Designing a helical minibinder against an Elizabethkingia outer membrane protein

A phenylalanine in a loop near the C-terminus is the most distinctive residue of this site, because both helices of the starting binder gathered around its ring. It belongs to the target, an outer membrane protein from Elizabethkingia that contains a beta-barrel domain. The binder had 66 residues. All structures and changes in binding described here were predicted by computation, and none was observed in an experiment.

Target sequence: MKYSALFSVFLLFGALYLTKAQFFDQTAIGVGYKYTGRNSLKLSFEYRTSTSSNQPYFNLGGGAIYTPVNGNSKILPEVHAYYNTVIFMYGVSASPYALEPNIGLSLFNAIWLTGGYAIPLNKEKYFRGATLGIQFNIAPVKASAFYDKFKTF

Starting binder sequence: DDDDEDYKYVYKKYVKILELAFEFFDKFINSDDDGDEEVEEELEELAAEIFENAAELESFILEKNQ

Predicted complex (target, then binder):
Amino acid sequence: MKYSALFSVFLLFGALYLTKAQFFDQTAIGVGYKYTGRNSLKLSFEYRTSTSSNQPYFNLGGGAIYTPVNGNSKILPEVHAYYNTVIFMYGVSASPYALEPNIGLSLFNAIWLTGGYAIPLNKEKYFRGATLGIQFNIAPVKASAFYDKFKTF
Amino acid sequence: DDDDEDYKYVYKKYVKILELAFEFFDKFINSDDDGDEEVEEELEELAAEIFENAAELESFILEKNQ
Repeated sequence: MKYSALFSVFLLFGALYLTKAQFFDQTAIGVGYKYTGRNSLKLSFEYRTSTSSNQPYFNLGGGAIYTPVNGNSKILPEVHAYYNTVIFMYGVSASPYALEPNIGLSLFNAIWLTGGYAIPLNKEKYFRGATLGIQFNIAPVKASAFYDKFKTF
Repeated sequence: DDDDEDYKYVYKKYVKILELAFEFFDKFINSDDDGDEEVEEELEELAAEIFENAAELESFILEKNQ
């Protein structure tokens, strides 16, 4: 059993908690679904670059895409950057198999609805063509600045 | 008071956008869309409706926070 690795993870988590509570105010865990001619699940870490509501900002993130295909599962890394104008989103995501320009809607930065076009980057062509996605962003702290506020006080 | 009505409007728009988006997703995913004009026209109408509601919601939020 690898107790030293688990202990190291606990120490790292504790240190992060103690060093920058404000950083975690601007983060969320994303859980999403994406359709690209096949079903995909997505788990991501999201960072909002600004705490100001009702002004444009960037969301930067990355994670993993899981796509179960005929009894075979593929787990692929993914990164993305989205520019939000309050409701509207524009950006790009990238994985080893595809580059995907996206447009979408952000509902208080809690739900993302996206449409895009996956451009294959290699011969495998697992991801190509029109895409649709929905993602729920779950902030880890109670009074998170990750979500947009309708009224700012 | 006034804030309650504003939050009701935002909520109604939020729900409307989600309903339209799920309808768009359902029709897009269940269509093997290779030239069916009826399906294509319905998708275009849904997209226009989604955009219109989203633009209205964004304008409302920006106006209320100026």

That phenylalanine, the target's F150, lay beside a broad, largely hydrophobic surface formed by strands and loops. The binder's first helix ran from the target's K151 and F150 across L107, L113 and L132 to Y35. Its second helix covered the target's L105 and T85 to F88 before returning to F150. Each step applied substitutions to the reference, meaning the best design up to that point, and was compared with it.

Step 1. The substitutions were I to L at position 17 and A to V at position 55. In the first helix, I17 had grazed the target's L105, L107 and L113; in the second, A55 had grazed its F88. Predicted binding was essentially unchanged, and the starting design remained the reference. V55 packed against F88 and L17 stayed marginal, while the binder's L18 and F25 lost the target's L113 and I134, respectively. The small gains and losses in packing may have cancelled.

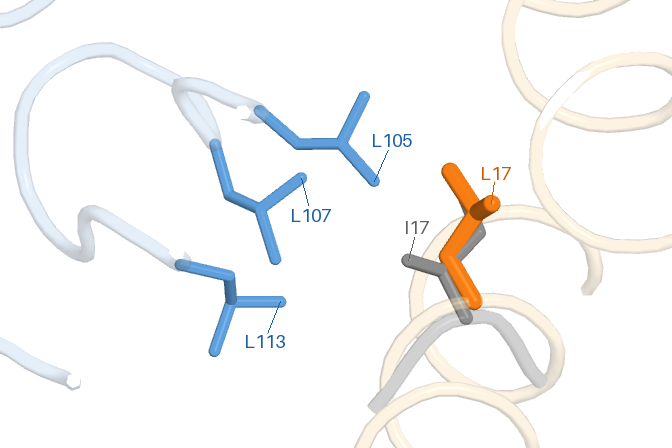
I to L at position 17 near the target's L105, L107 and L113, with the old side chain gray, the new one orange and target residues blue. These views use one predicted model apiece and draw its polar contacts as dashes; a bond that most other predictions lack is treated as absent in the text.

Step 2. Two first-helix aromatics were replaced, Y to F at position 14 and F to M at position 25. Y14 had rested on the target's L107, F108 and I111, and F25 on its L132, G133 and I134. The pair was predicted to be advantageous and gave the new reference. F14 kept L107 and F108, while M25 kept L132 and I134 and reached the target's Y33. Removing a hydroxyl from hydrophobic surroundings could have helped, as could methionine's flexible fit to the strands, but their contributions were not separated.

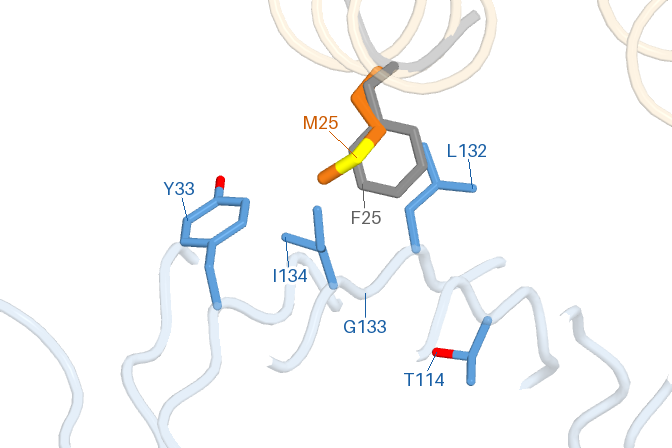
F to M at position 25, with the target's Y33, L132, G133 and I134.

Step 3. This step combined F to I at position 28, I to L at position 29 and E to N at position 58. F28 had covered the target's Y35 and L132, and I29 its Y33 and Y35. E58 had packed along the target's V86 to F88 and hydrogen-bonded to T85 and the I87 backbone. The variant was a much poorer predicted binder and was discarded. I28 lost Y35, L29 lost Y33, and the binder's M25 lost L132. The shorter N58 kept the backbone bond but not the bond to T85. Both helices thus appeared to loosen their hold.

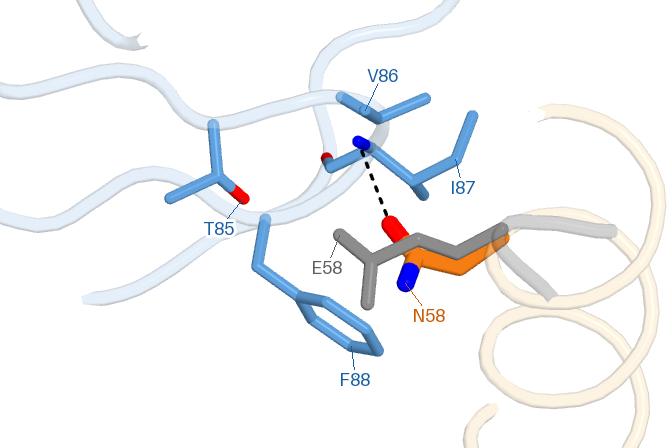
E to N at position 58, beside the target's T85, V86, I87 and F88.

Step 4. The substitutions were Y to R at position 7, where the tyrosine had lain against the target's F150, and A to I at position 54, where the alanine had met its F88 and L105. A large predicted loss followed, and the reference was retained. The variant could not be placed reliably on the target. Isoleucine may have been too bulky for the space that alanine filled, and arginine removed an aromatic partner of F150.

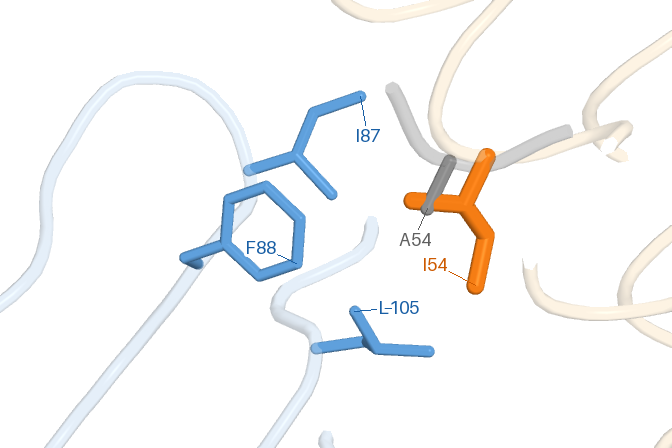
A to I at position 54, among the target's I87, F88 and L105.

Step 5. Three substitutions were made: F to I at position 24, D to G at position 33 and F to W at position 51. F24 had packed on the target's L132 and F51 on its F88, whereas D33, in the loop between the helices, had no persistent contact. Predicted binding was improved, and this design became the reference. W51 stayed on F88, I24 only brushed L132, and G33 remained free of the target. Elsewhere, the binder's D32 now packed against and hydrogen-bonded to the target's Y35, and its I50 met L105. A broader ring and a more flexible loop may have allowed closer seating, although no substitution could be credited alone.

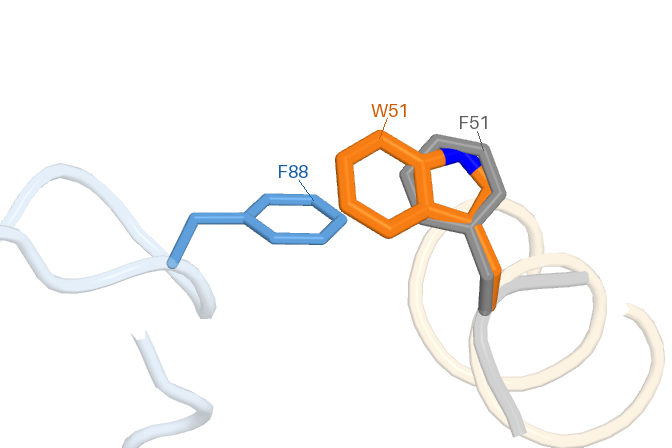
F to W at position 51, next to the target's F88.

Step 6. Next came Y to K at position 7 and D to G at position 32. Y7 had packed on the target's F150, and D32 had been hydrogen-bonded to its Y35. The combination was predicted to be damaging and was not kept. K7 lay against the target's F153 instead of F150, G32 only skimmed its Y35 and G37, and the binder's F28 gained T131. Losing the aromatic pairing with F150 was a plausible cause, but this step could not distinguish it from the loop change.

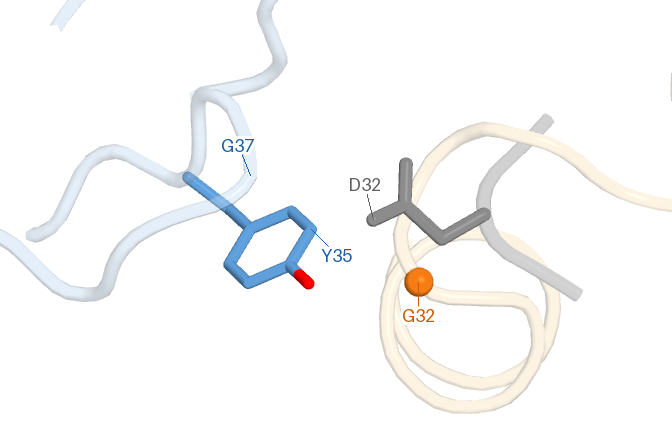
D to G at position 32, near the target's Y35 and G37.

Step 7. The substitutions F to Y at position 14 and I to A at position 17 altered neighbouring helical turns. F14 had contacted the target's L107, F108 and I111 in the reference, and I17 its L107. Predicted binding was sharply reduced, so the reference stood. Y14 no longer met I111, and A17 scarcely reached L107 and L113. The binder's W51 gained the target's I103, but D32 stopped packing on Y35. Adding a hydroxyl while trimming a nonpolar side chain probably left the hydrophobic patch around L107 less well covered.

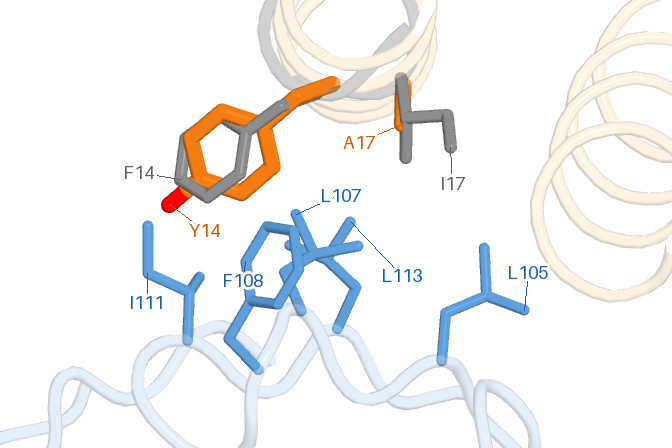
F to Y at position 14 and I to A at position 17, with the target's L105, L107, F108, I111 and L113.

Step 8. Here the substitutions were Y to Q at position 7 and D to E at position 32, replacing the binder's partners for the target's F150 and Y35, respectively. The result was a poorer predicted binder, which was set aside. Q7 made only a glancing contact with the target's T152, and E32 brushed Y35 without a hydrogen bond. Glutamate preserved the charge but apparently not the geometry, while F150 again lost a neighbouring ring.

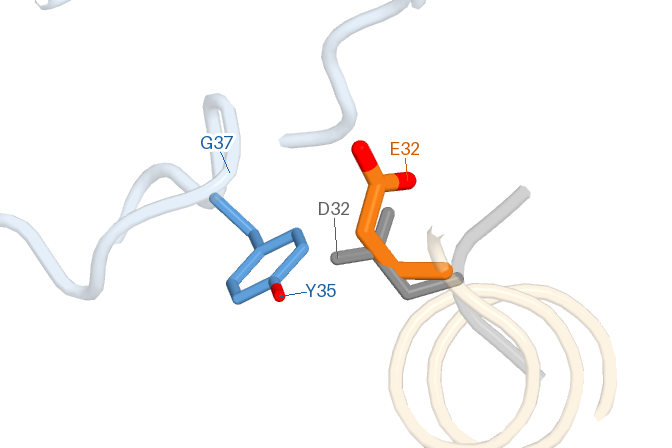
D to E at position 32, near the target's Y35 and G37.

Step 9. Adjacent second-helix residues were exchanged, L to M at position 57 and E to L at position 58. L57 had packed on the target's I87, and E58 had lain along V86 to F88, bonding to T85 and the I87 backbone. These were predicted to be severely damaging and were dropped. No dependable binding arrangement emerged. Leucine's side chain cannot form hydrogen bonds, so this target loop may need a polar partner despite its hydrophobic residues, though M57 could also have contributed.

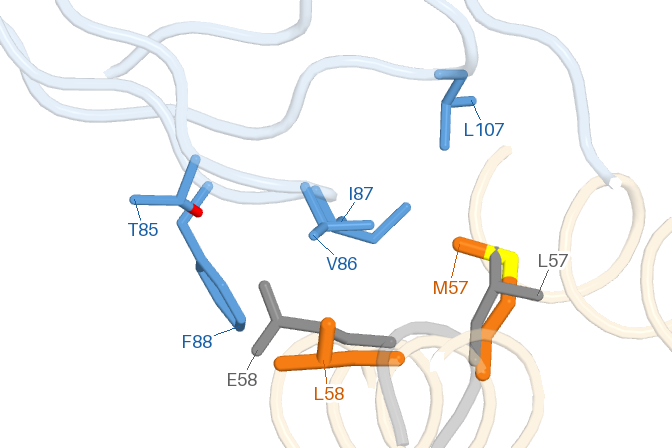
L to M at position 57 and E to L at position 58, laid onto the earlier design's pose beside the target's T85 to F88 and L107.

Step 10. This variant carried D to Y at position 6, M to F at position 25 and K to R at position 64. D6 had packed on the target's F150 and K151 and formed a salt bridge with the latter. M25 had touched the target's Y33, L132 and I134, and K64 its F150. The predicted loss was large, leaving the reference in place. Y6 and the binder's Y7 now packed on the target's T152, R64 just reached K151 and F153, and F25 resumed its original contacts. The lost charge pair and reduced cover of F150 offered a likely explanation, with a possible further cost from giving up methionine.

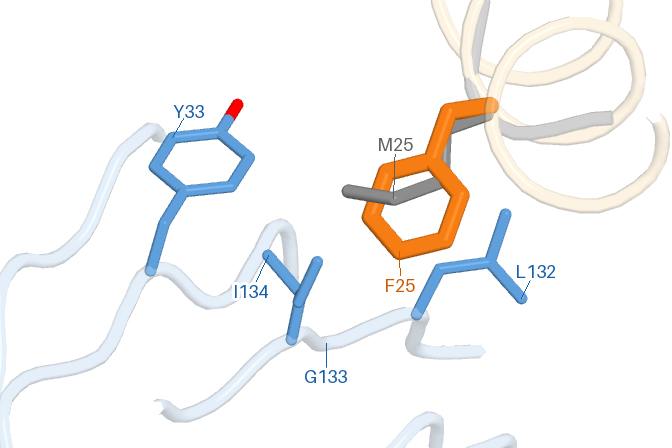
M to F at position 25, with the target's Y33, L132, G133 and I134.

Step 11. The substitutions were I to L at position 17, F to L at position 22 and A to L at position 55. I17 had packed on the target's L107 and F22 on its I134, while A55 had lightly touched F88. Predicted binding was reduced, and the variant was not retained. L17 shifted to L105, L22 had no lasting contact, and L55 packed on F88. The binder's I50 lost L105, and E58 lost its hydrogen bonds to T85 and the I87 backbone. Since L17 had been tolerated alongside V55 in step 1, the missing ring at position 22 or displacement of the second helix by L55 seemed likelier causes.

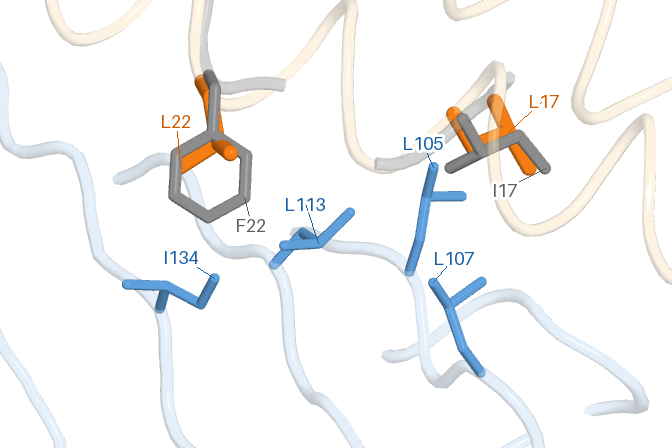
I to L at position 17 and F to L at position 22, with the target's L105, L107, L113 and I134.

Step 12. This step paired A to V at position 54 with N to S at position 65. A54 had sat against the target's F88 and L105, and N65 had hydrogen-bonded to its T152 and the backbones of F150 and T152. The variant was a far poorer predicted binder and was abandoned. Its position on the target was too uncertain for contacts to be assigned. As in step 4, a branched side chain may have crowded position 54, and serine may have been too short to reproduce the asparagine's bonds.

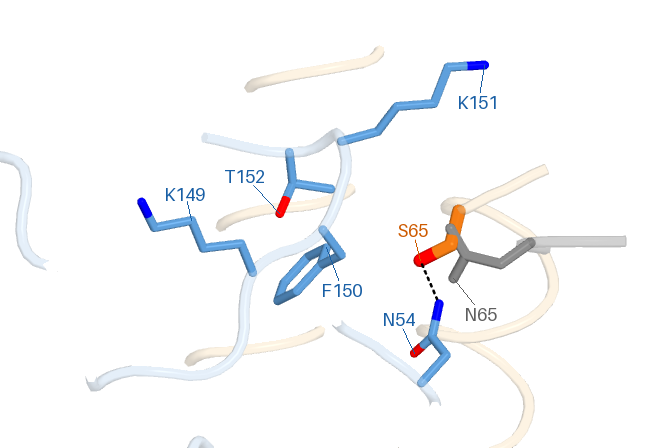
N to S at position 65, near the target's N54 and K149 to T152.

Step 13. The substitutions were W to Y at position 51, whose tryptophan had packed on the target's F88, and N to F at position 65, whose asparagine had bonded to its F150 and T152. Predicted binding was greatly reduced, and the reference was kept. Y51 still met F88, and the binder's I61 gained I87. F65 packed on F150, K151 and T152, and its backbone bonded to the target's N54. This added packing apparently did not compensate for the lost asparagine bonds, the smaller ring at position 51, or both.

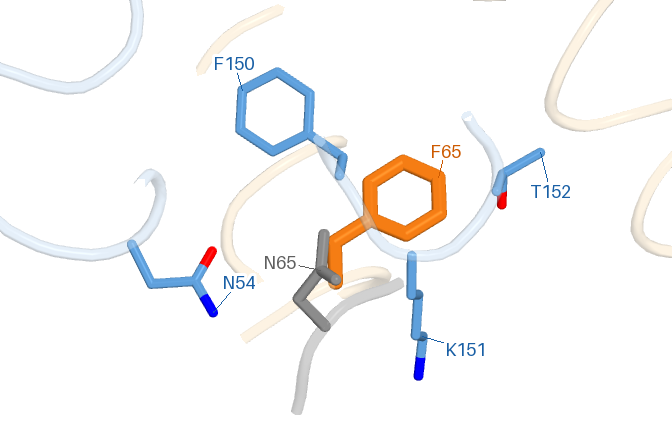
N to F at position 65, with the target's N54, F150, K151 and T152.

Step 14. The binder's connecting loop received D to G at position 32 and G to P at position 35. D32 had packed against and bonded to the target's Y35, while the binder's G35 had no stable contact. The outcome was a predicted gain, and the variant became the reference. G32 only skimmed the target's Y35 and G37, and P35 stayed clear. The binder's W51, however, now also covered I103 and L105, and M25 traded I134 for G133. Glycine's freedom and proline's rigidity may together have reshaped the loop and reseated the helices. The D32 hydrogen bond was dispensable in this setting, which made K7 the likelier liability in step 6.

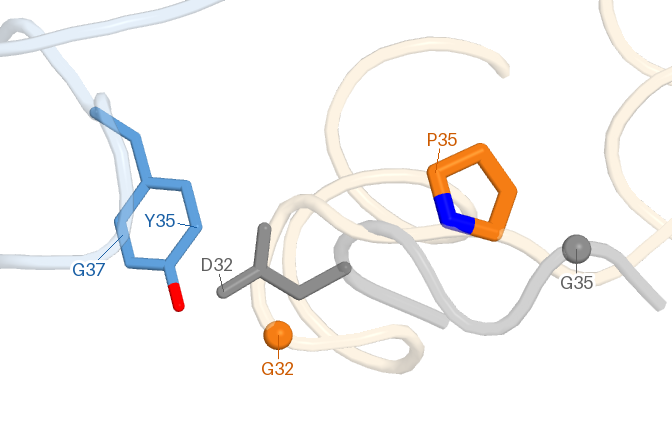
D to G at position 32 and G to P at position 35 of the binder, with the target's Y35 and G37.

Step 15. The second helix received I to L at position 50, A to S at position 54 and K to D at position 64. I50 had touched the target's L105, A54 its F88 and L105, and K64 its F150. The set was predicted to be strongly damaging and was rejected. L50 and S54 kept their partners, but D64 left F150 and merely brushed K151 and T152. The binder's D3 and D6 lost their salt bridges to K151, and D6 lost F150, although N65 gained a bond to the K151 backbone. The new aspartate may have disturbed this charged cluster, while serine brought a hydroxyl into a nonpolar space.

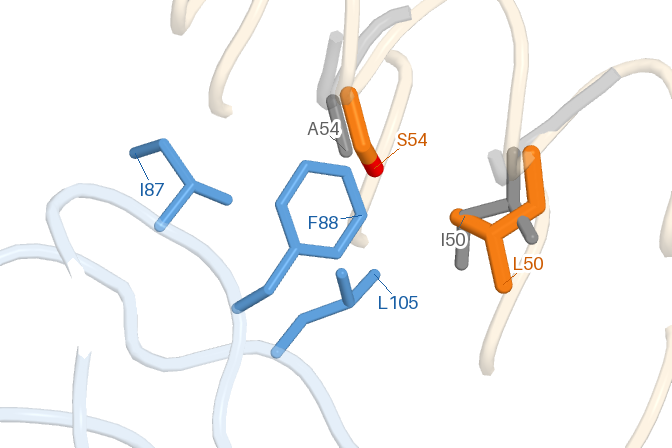
I to L at position 50 and A to S at position 54, with the target's I87, F88 and L105.

Step 16. The first helix received D to E at position 3, Y to K at position 7 and A to S at position 21. D3 had formed a salt bridge with the target's K151, Y7 had packed on F150, and A21 on L113. A large predicted loss resulted, and the reference was unaltered. S21 still met L113, but E3 and K7 had no steady partners. The binder's D6 and V10 came off F150, and D6 lost its salt bridge, whereas N65 gained packing on F150 and a bond to the K151 backbone. The start of the helix seemed to have disengaged, consistent with every other variant lacking Y7 having fared poorly.

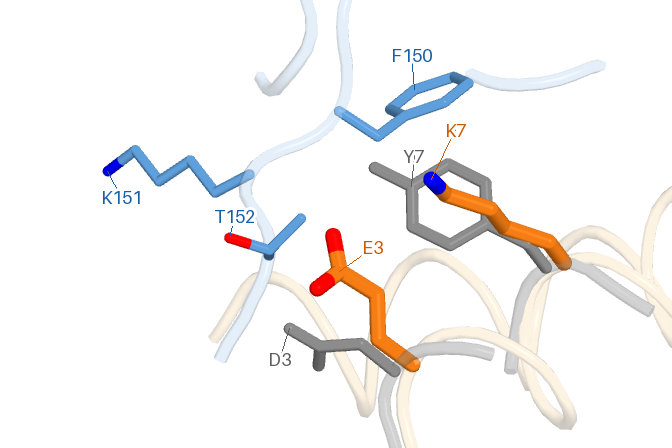
D to E at position 3 and Y to K at position 7, near the target's F150, K151 and T152.

Step 17. The substitutions were F to R at position 28, W to D at position 51 and N to F at position 65. F28 had covered the target's Y35, A130 and L132, W51 had covered its F88, I103 and L105, and N65 had bonded to the backbones of F150 and T152. Predicted binding was drastically reduced, and the variant was discarded. No reliable complex was obtained. Charged residues replaced aromatic rings on two hydrophobic patches, and the asparagine's bonds were removed, so any of the three could have been responsible.

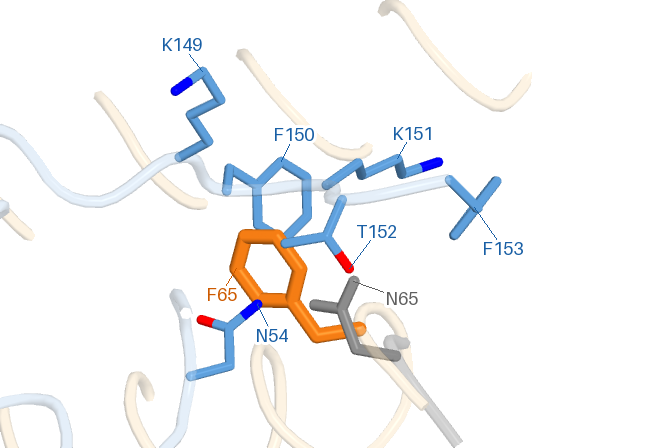
N to F at position 65, laid onto the earlier design's pose near the target's N54 and K149 to F153.

The best design overall was that of step 14, a far better predicted binder than the start, with a confidently modelled interface. It carried F14 and M25 from step 2, I24, G33 and W51 from step 5, and G32 and P35 from step 14.

Final binder sequence: DDDDEDYKYVYKKFVKILELAFEIMDKFINSGGDPDEEVEEELEELAAEIWENAAELESFILEKNQ

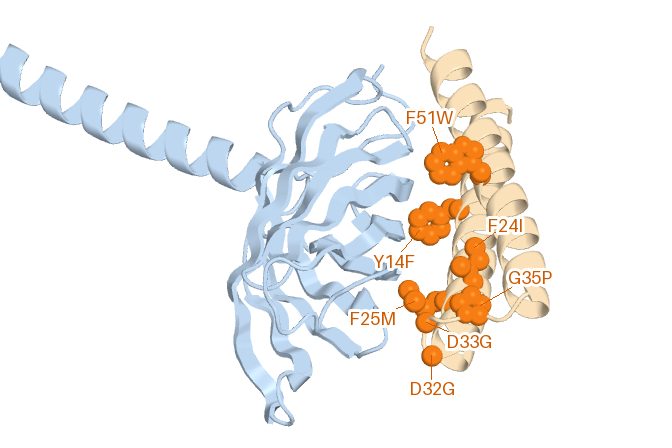
The final complex, with the target pale blue, the binder pale orange and side chains that differ from the start shown as orange spheres.

The predictions favored a binder that enclosed the target's F150, with an aromatic ring at position 7 supported by V10, F60, I61 and K64. Nearby, they favored aspartates at positions 3 and 6 to pair with the target's K151, and asparagine at position 65 to bond to the loop backbone. Along the strands, the preferred side chains were nonpolar: F14, I17, L18 and A21 over the target's L107 to L113, and F22, M25, F28 and I29 over its A130 to I134, Y33 and Y35. On the second helix, they favored a broad tryptophan at position 51 over the target's F88, I103 and L105, a small alanine at position 54, and a glutamate at position 58 bonding to the T85 to I87 loop. Glycines and a proline suited the connecting loop without firm target contacts of their own.

Because substitutions were always made in groups, the cautions remained inferences. The predictions argued against charged or amide side chains at position 7, larger or polar ones at position 54, and charges in place of the rings at positions 28 and 51. They also disfavored giving up the salt bridges to the target's K151 or the hydrogen bonds at binder positions 58 and 65, even in exchange for more hydrophobic packing.